Engineer: A binder for this surface has to solve two problems at once. The site lies mostly on exposed strands, where greasy side chains and an aromatic ring or two want to be covered, but charged and polar groups sit right beside them and lose water when they are buried. The target is a thermonuclease family protein from Bacillaceae, perhaps only one domain of it, and the starting binder is a 64-residue helical minibinder.
Target sequence: MIRDNNVRSVFVTRVIDGDTFAGNLYLLSNEIQFHDQRFRLYGVDTPEHGEAGYNEATEFLRKVIEEKVVFAHIAGKDSFGRWLVHVHTEHSERSINDNLLLRGLAVPYEG
Starting binder: NNKEVKRFVRQSIKNLSIKKAPELIEEIKSIFKYILSPKEYKEFVKFLSEAMKKHIKKVLKEEQ

Predicted structure:
């Protein structure tokens, strides 16, 4: 089946931590923005504030996506209202989710 | 139905023009079609339709 990939553009306004960020979701071929949306990188878990590795994961994500437009494949929405996403930048075939794992900045997570 | 999904729907239609309503409805449906179960999706589409009807009534009333 060829289907809508459920990929939407997001302008990242703020990285919260290594697997969580805030941004503006674009709809209708970028004609409409829904501000102040929360996103969680699906399938990965990065250290929480105060745990070893927190700064490294957070700074990596910030460097790569903060204040940039990224492409989010929407996989769900959690009970906290966050979009569950796989994120790609314009020129990368590998998702940021996978890069976090490959760099040892995250561990696999069911969610 | 998830309260956070309902909040997103209300937020997405808040400033929507009547001209763009059909396109936005279809895009919102497409987002949720593949992340909700068939039963959840049916309930979601019903909620979305009701929310959009209320919004359209509100906009038409204000334009008078």
């Amino acid at each position: 089946m060829i289907r809508d990939n459920n990929v939407r553009s997001v302008f990242v306004t703020r990285v919260i931590d290594g697997d969580t960020f805030a941004g503006n979701l674009y709809l209708l071929s970028n004609e409409i923005q829904f501000h102040d949306q929360r996103f969680r990188l699906y399938g990965v878990d990065t250290p929480e504030h105060g745990e070893a590795g927190y700064n490294e994961a957070t700074e990596f994500l910030r460097k790569v996506i903060e204040e940039k437009v990224v492409f989010a494949h929407i996989a769900g929405k959690d009970s906290f209202g966050r979009w569950l996403v796989h994120v790609h930048t314009e020129h990368s075939e590998r998702s940021i989710n996978d890069n976090l794992l490959l760099r040892g900045l995250a561990v696999p997570y069911e969610g | 139905n998830n309260k956070e999904v309902k909040r997103f729907v209300r937020q997405s239609i808040k400033n929507l023009s009547i001209k763009k309503a059909p396109e936005l409805i279809e895009e919102i449906k497409s987002i949720f079609k593949y992340i909700l179960s068939p039963k959840e999706y049916k309930e979601f589409v019903k909620f979305l339709s009701e929310a959009m009807k209320k919004h359209i009534k509100k906009v038409l009333k204000e334009e008078q």

Analyst: Nothing here was measured in a laboratory: the structures and the binding effects are all computational predictions. In the starting model, the binder's first two helices make the contacts. Phe8 covers the target's Leu25, Phe34 and Trp83, while Glu27 pairs with the target's Arg8. This is the first parent sequence, and a mutant replaces it only if its predicted binding is better.

Engineer: Start with Lys20 to Arg, on helix 2. What does that position do?

Analyst: Lys20 lies against the target's Leu28, in a loop, and forms a salt bridge with Glu31, on a strand. The swap is predicted to be tolerated, with binding about the same, so the parent sequence stays. Arg20 keeps both contacts. The likely reason is that both side chains are long and positively charged, which is what Glu31 calls for.

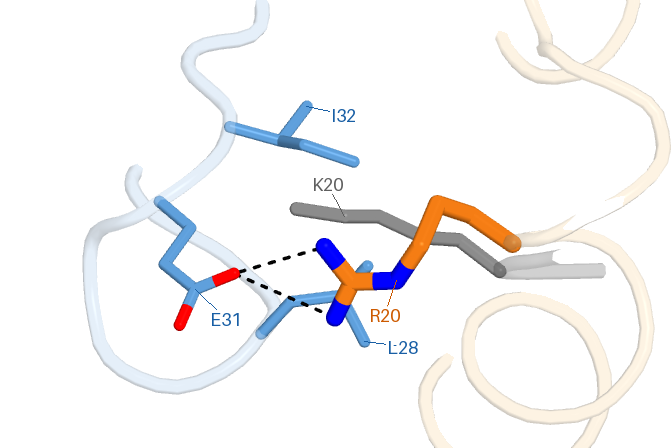
Lys20 to Arg on the binder, with the old side chain in gray, the new one in orange and the target's Leu28, Glu31 and Ile32 in blue. These views use one predicted model apiece and draw its polar contacts as dashes; a bond that most other predictions lack is treated as absent in the text.

Engineer: Next is a double mutant, Glu4 to Ile on helix 1 with Leu24 to Tyr on helix 2.

Analyst: Glu4 rests on the target's Gly81, and Leu24 on its Leu28. Predicted binding is reduced, and the parent sequence is kept. The model can't place either new side chain reliably, so the contacts don't explain the loss, and the pair doesn't show which swap is responsible.

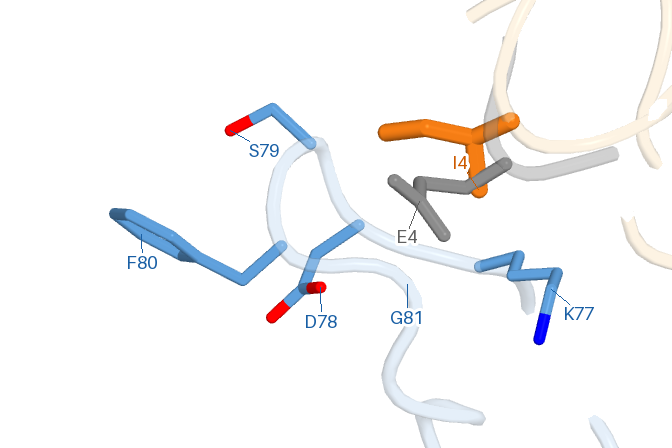
Glu4 to Ile, shown with the target's Lys77, Asp78, Ser79, Phe80 and Gly81.

Engineer: Now Ser30 to Val, in the middle of helix 2.

Analyst: Ser30 hydrogen-bonds to two target residues, Asp4 in a loop and Arg8 on a strand. Replacing it brings a predicted gain, and Val30 is carried forward in the new parent sequence. Val30 makes no hydrogen bonds and simply sits against Asp4. Contacts alone wouldn't forecast this; perhaps an apolar side chain pays less than a hydroxyl does for losing water here.

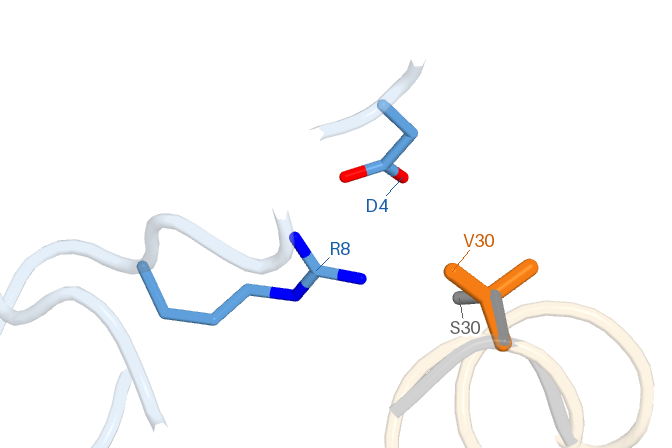
Ser30 to Val, shown with the target's Asp4 and Arg8.

Engineer: Take that same position to His, Val30 to His, together with its neighbor Ile31 to Asp.

Analyst: Val30 touches Asp4. Ile31 covers the target's Arg8, Ile74 and Trp83, and its backbone hydrogen-bonds to Asn6. The double mutant is predicted to be badly damaging, so neither swap is kept. Neither new side chain has a dependable position. A charged Asp is probably a poor replacement for Ile beside Ile74 and Trp83, though His30 may share the blame.

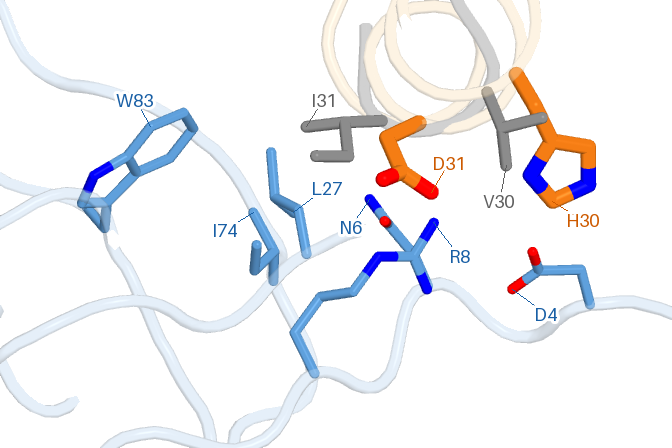
Val30 to His and Ile31 to Asp, laid onto the earlier design's pose, with the target's Asp4, Asn6, Arg8, Leu27, Ile74 and Trp83.

Engineer: Further along helix 2, try Tyr34 to Gln with Ile35 to Leu.

Analyst: The side chain of Tyr34 hydrogen-bonds to the backbone of the target's Asp4 and lies on Asn6. Ile35 covers the strand residues Ile74, Ala75 and Gly76. The pair gives a predicted loss, and the parent sequence stands. Gln34 still meets Asn6 but lacks the bond to Asp4, while Leu35 keeps all of its predecessor's contacts. Nearby, the binder's Phe32 lets go of Lys77. The missing hydrogen bond may matter, but the two swaps weren't separated.

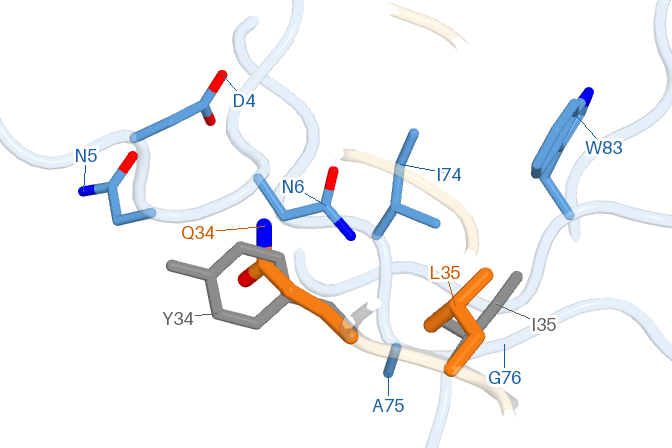
Tyr34 to Gln and Ile35 to Leu, shown with the target's Asp4, Asn5, Asn6, Ile74, Ala75, Gly76 and Trp83.

Engineer: What about Ile31 to Ser with Tyr34 to Arg?

Analyst: The old contacts are those already described: Ile31 on Arg8, Ile74 and Trp83, and Tyr34 on Asp4 and Asn6. Predicted binding is greatly reduced, and the parent sequence remains. Neither replacement settles into a trustworthy position. Ser31 offers far less apolar surface than Ile, which is a plausible cause, but Arg34 can't be ruled out.

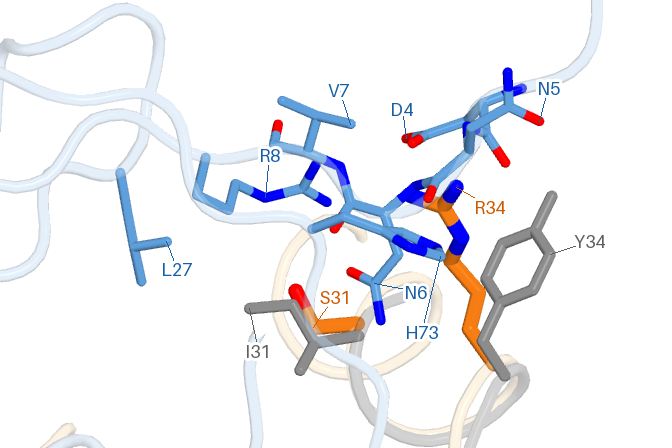
Ile31 to Ser and Tyr34 to Arg, laid onto the earlier design's pose, with the target's Asp4, Asn5, Asn6, Val7, Arg8, Leu27 and His73.

Engineer: Another pair on helix 2: Glu23 to Ile and Ile35 to Ala.

Analyst: Glu23 only grazes the target's Leu28, whereas Ile35 covers Ile74, Ala75 and Gly76. Together the swaps bring a large predicted gain, and both are carried forward. Ile23 now sits firmly on Leu28, and Ala35 meets Lys77. The whole binder also shifts: Glu4 and Val5 reach the target's Phe34, and Phe8 gains Leu27 but gives up Trp83. An apolar Ile suits Leu28 better than a charged Glu, and a small Ala may make room for the shift, but the credit belongs to the pair.

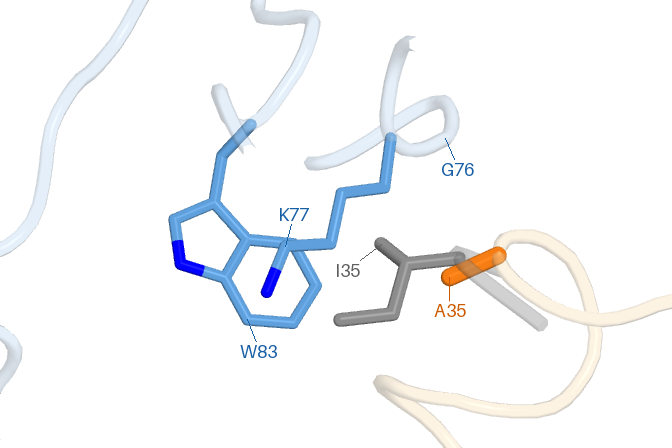
Ile35 to Ala, with the old binder laid onto the new pose, and the target's Gly76, Lys77 and Trp83.

Engineer: With the binder in that new pose, test Val30 to Ser.

Analyst: Val30 now lies against both Asp4 and Asn6. The swap carries a large predicted loss, so Val30 stays. Ser30 does hydrogen-bond to Asn6, but that doesn't make up for the change. As before, the likely factor is that Val buries apolar surface where Ser brings a polar hydroxyl.

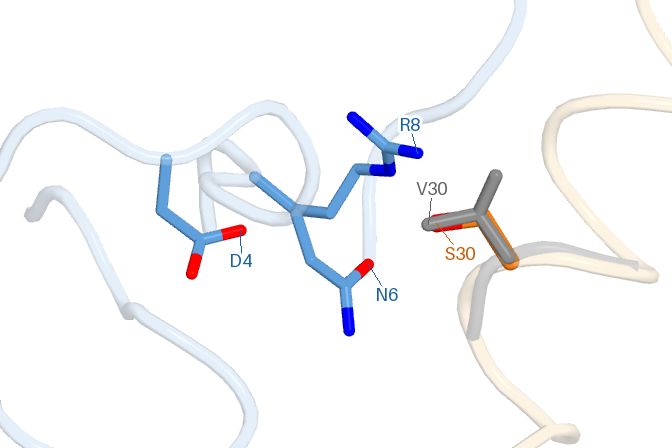
Val30 to Ser, shown with the target's Asp4, Asn6 and Arg8.

Engineer: And the same Val30 to Ser combined with Lys61 to Arg, on helix 3?

Analyst: Val30 has the contacts just given, and Lys61 has no lasting contact with the target. This mutant too is predicted to be strongly damaging, and the parent sequence holds. Ser30 now reaches Asn6 through its backbone, Leu24 picks up the target's Ile32, and Arg61 touches nothing steadily. Since Ser30 alone already causes a large predicted loss, it probably accounts for this one; Arg61 doesn't rescue it.

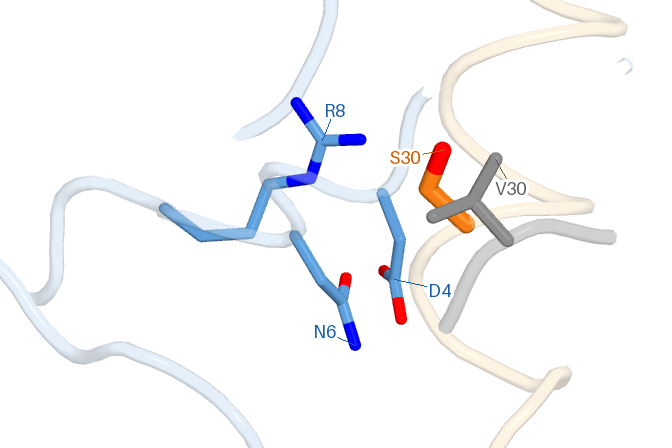
Val30 to Ser from the double mutant with Lys61 to Arg, shown with the target's Asp4, Asn6 and Arg8.

Engineer: Now reverse a charge on helix 2, Glu27 to Lys.

Analyst: In this pose, the Glu27 side chain hydrogen-bonds to the backbone of the target's Leu28. Predicted binding falls sharply, and Glu27 is retained. Lys27 has no reliable placement. The simplest inference is that the site misses the carboxylate, which Lys can't supply.

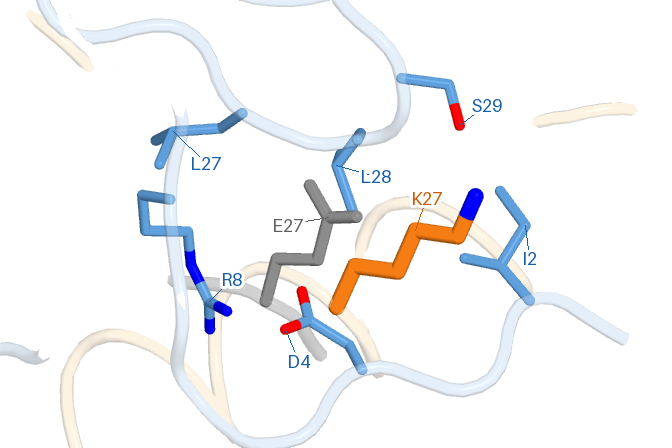
Glu27 to Lys, shown with the target's Ile2, Asp4, Arg8, Leu27, Leu28 and Ser29.

Engineer: Back on helix 1, Phe8 to Tyr adds just one hydroxyl.

Analyst: Phe8 is buried against four strand residues of the target: Leu27, Ile32, Gln33 and Phe34. Adding the hydroxyl is predicted to be highly damaging, and Phe8 stays. Tyr8 hydrogen-bonds to the backbone of Gln33 and Phe34, yet it loses Leu27 and Ile32, and Glu4 and Val5 come away from Phe34. A polar hydroxyl probably sits badly in such a greasy spot, even with hydrogen bonds available.

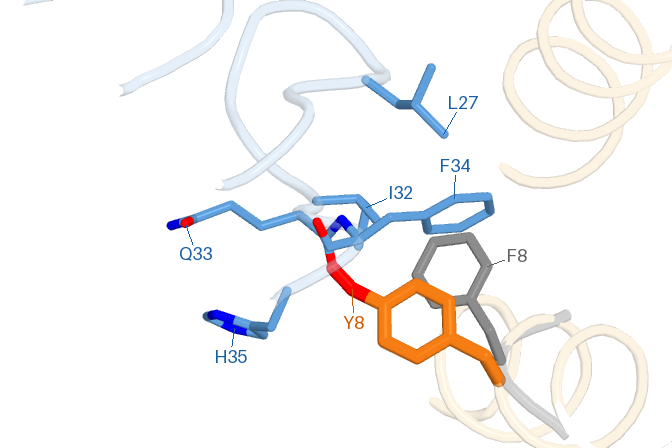
Phe8 to Tyr, shown with the target's Leu27, Ile32, Gln33, Phe34 and His35.

Engineer: Return to Glu27, this time to Trp.

Analyst: The contact at stake is again the side-chain hydrogen bond to Leu28's backbone. The outcome is another large predicted loss, leaving the parent sequence in place. The modelled position of Trp27 is too uncertain to interpret. Like Lys, Trp has no carboxylate, which fits both results, though its bulk may add to the problem.

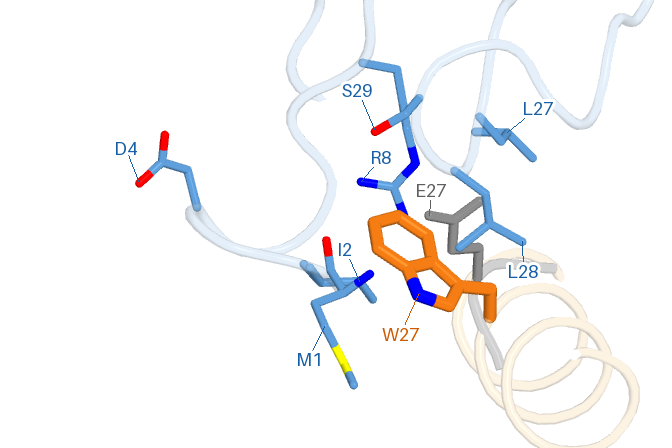
Glu27 to Trp, shown with the target's Met1, Ile2, Asp4, Arg8, Leu27, Leu28 and Ser29.

Engineer: Glu4 to Ile again, now with Leu16 to Phe in the loop after helix 1.

Analyst: Since the shift, Glu4 lies on the target's Phe34, and Leu16 covers Leu28. The double mutant is predicted to bind much less well, so both original residues remain. Neither Ile4 nor Phe16 can be positioned with confidence, so the model offers no clear reason. Ile4 has now appeared in two losing pairs, but never alone.

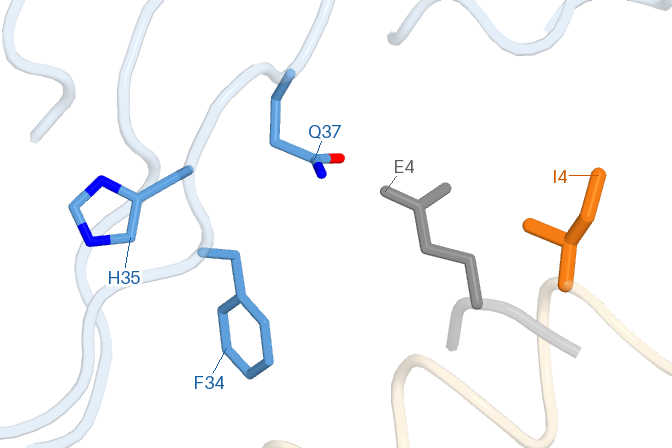
Glu4 to Ile, shown with the target's Phe34, His35 and Gln37.

Engineer: Then something large at position 30, Val30 to Tyr.

Analyst: Val30 is still packed against Asp4 and Asn6. Tyr in its place is predicted to be severely damaging, and Val30 is kept. The model doesn't settle on a position for the new ring. Size is the likely difficulty, since Tyr is much larger than Val.

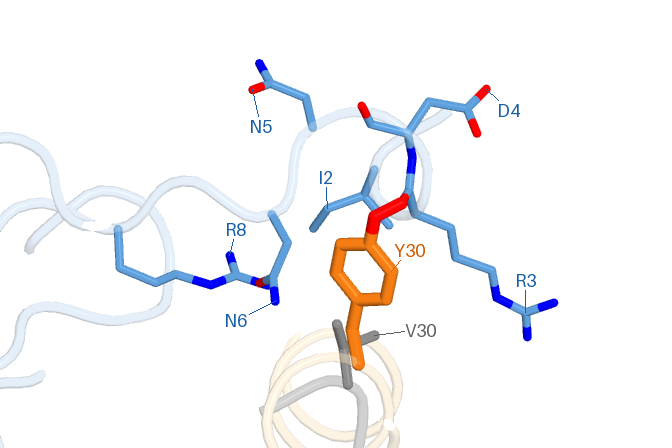
Val30 to Tyr, shown with the target's Ile2, Arg3, Asp4, Asn5, Asn6 and Arg8.

Engineer: Position 34 next, with Tyr34 to Val on its own.

Analyst: After the shift, Tyr34 no longer bonds to Asp4 and only skims Ala75, Gly76 and Lys77. The swap is predicted to be advantageous, a plain gain, and Val34 joins the parent sequence. It sits snugly on Ile74, Ala75 and Gly76, while Ala35 adds a contact with Trp83. A compact apolar side chain seems to match this apolar stretch of strand.

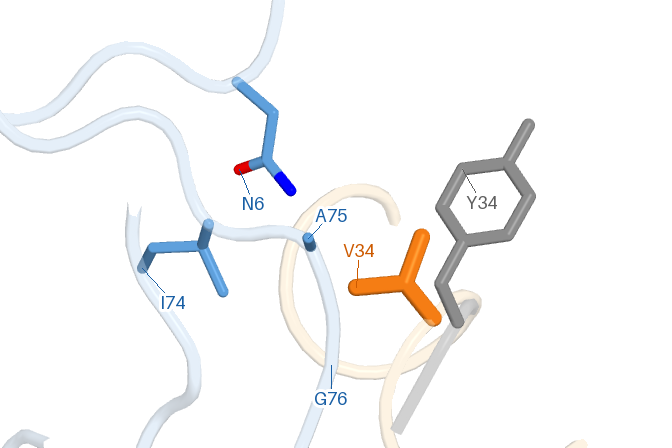
Tyr34 to Val, shown with the target's Asn6, Ile74, Ala75 and Gly76.

Engineer: With Val34 in place, does Val30 to Ser look any different?

Analyst: Val30 has the same two neighbors, Asp4 and Asn6. Once more there is a large predicted loss, and the parent sequence is unchanged. Ser30 hydrogen-bonds to Asn6 through its backbone, and Glu27 gains a contact with Arg8, but neither compensates. The preference for apolar Val over Ser therefore holds in both backgrounds.

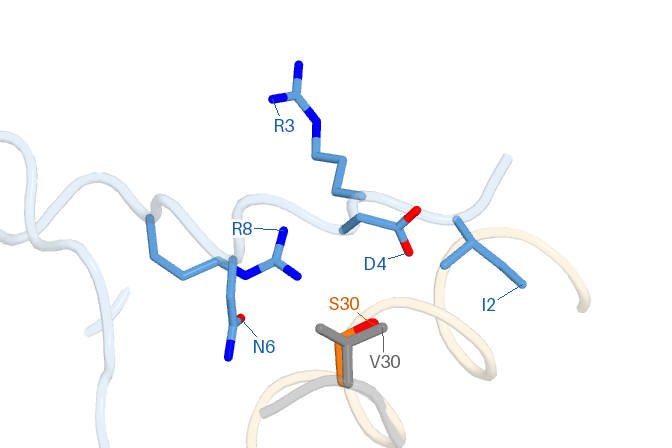
Val30 to Ser in the Val34 background, shown with the target's Ile2, Arg3, Asp4, Asn6 and Arg8.

Engineer: So which design comes out best overall?

Analyst: It is the parent sequence as it now stands, with Ile23, Val30, Val34 and Ala35 in place of Glu, Ser, Tyr and Ile. Its predicted gain over the starting binder is large, and its modelled interface is confident.
Final binder: NNKEVKRFVRQSIKNLSIKKAPILIEEIKVIFKVALSPKEYKEFVKFLSEAMKKHIKKVLKEEQ

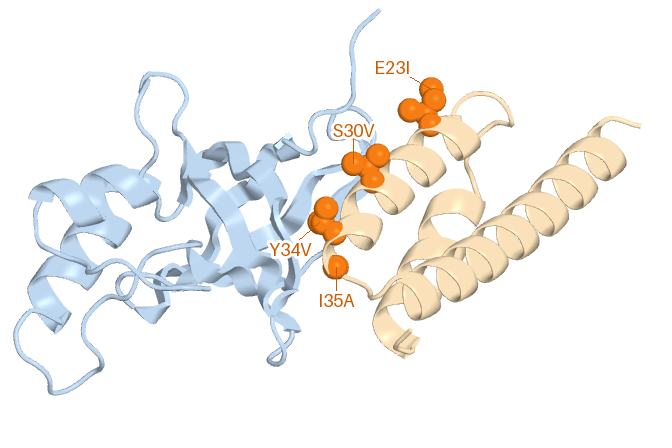
The whole final complex, with the target in pale blue, the binder in pale orange and the side chains that differ from the start as orange spheres.

Engineer: What does this target want from a binder, then?

Analyst: The predictions favor apolar side chains of the right size, with charge kept for a few defined places. Position 8 wants Phe, buried against Leu27, Ile32 and Phe34. Position 30 wants Val beside Asp4 and Asn6: Ser is worse in every background, and Tyr fails too. Position 34 favors Val against Ile74, Ala75 and Gly76 in the shifted pose. Ile23 on Leu28 and Ala35 near Lys77 and Trp83 are favored as a pair, with their shares unknown.

Charge matters at position 27, where Glu bonds to Leu28's backbone and neither Lys nor Trp can stand in. Position 20 needs a positive charge facing Glu31, and Lys or Arg serves about equally well in the starting design.

Other positions carry more doubt. Ile31, which covers Arg8, Ile74 and Trp83, looks worth keeping, but Asp and Ser were tried there only alongside other swaps. The same caution applies to Glu4, Leu16 and Leu24.

As for what to avoid, the predictions disfavor polar groups at positions 8 and 30, even when they form new hydrogen bonds. Tyr8 and Ser30 both do so, and both are predicted to bind far less well. At this site, a hydrogen bond gained is a poor trade for apolar contact lost.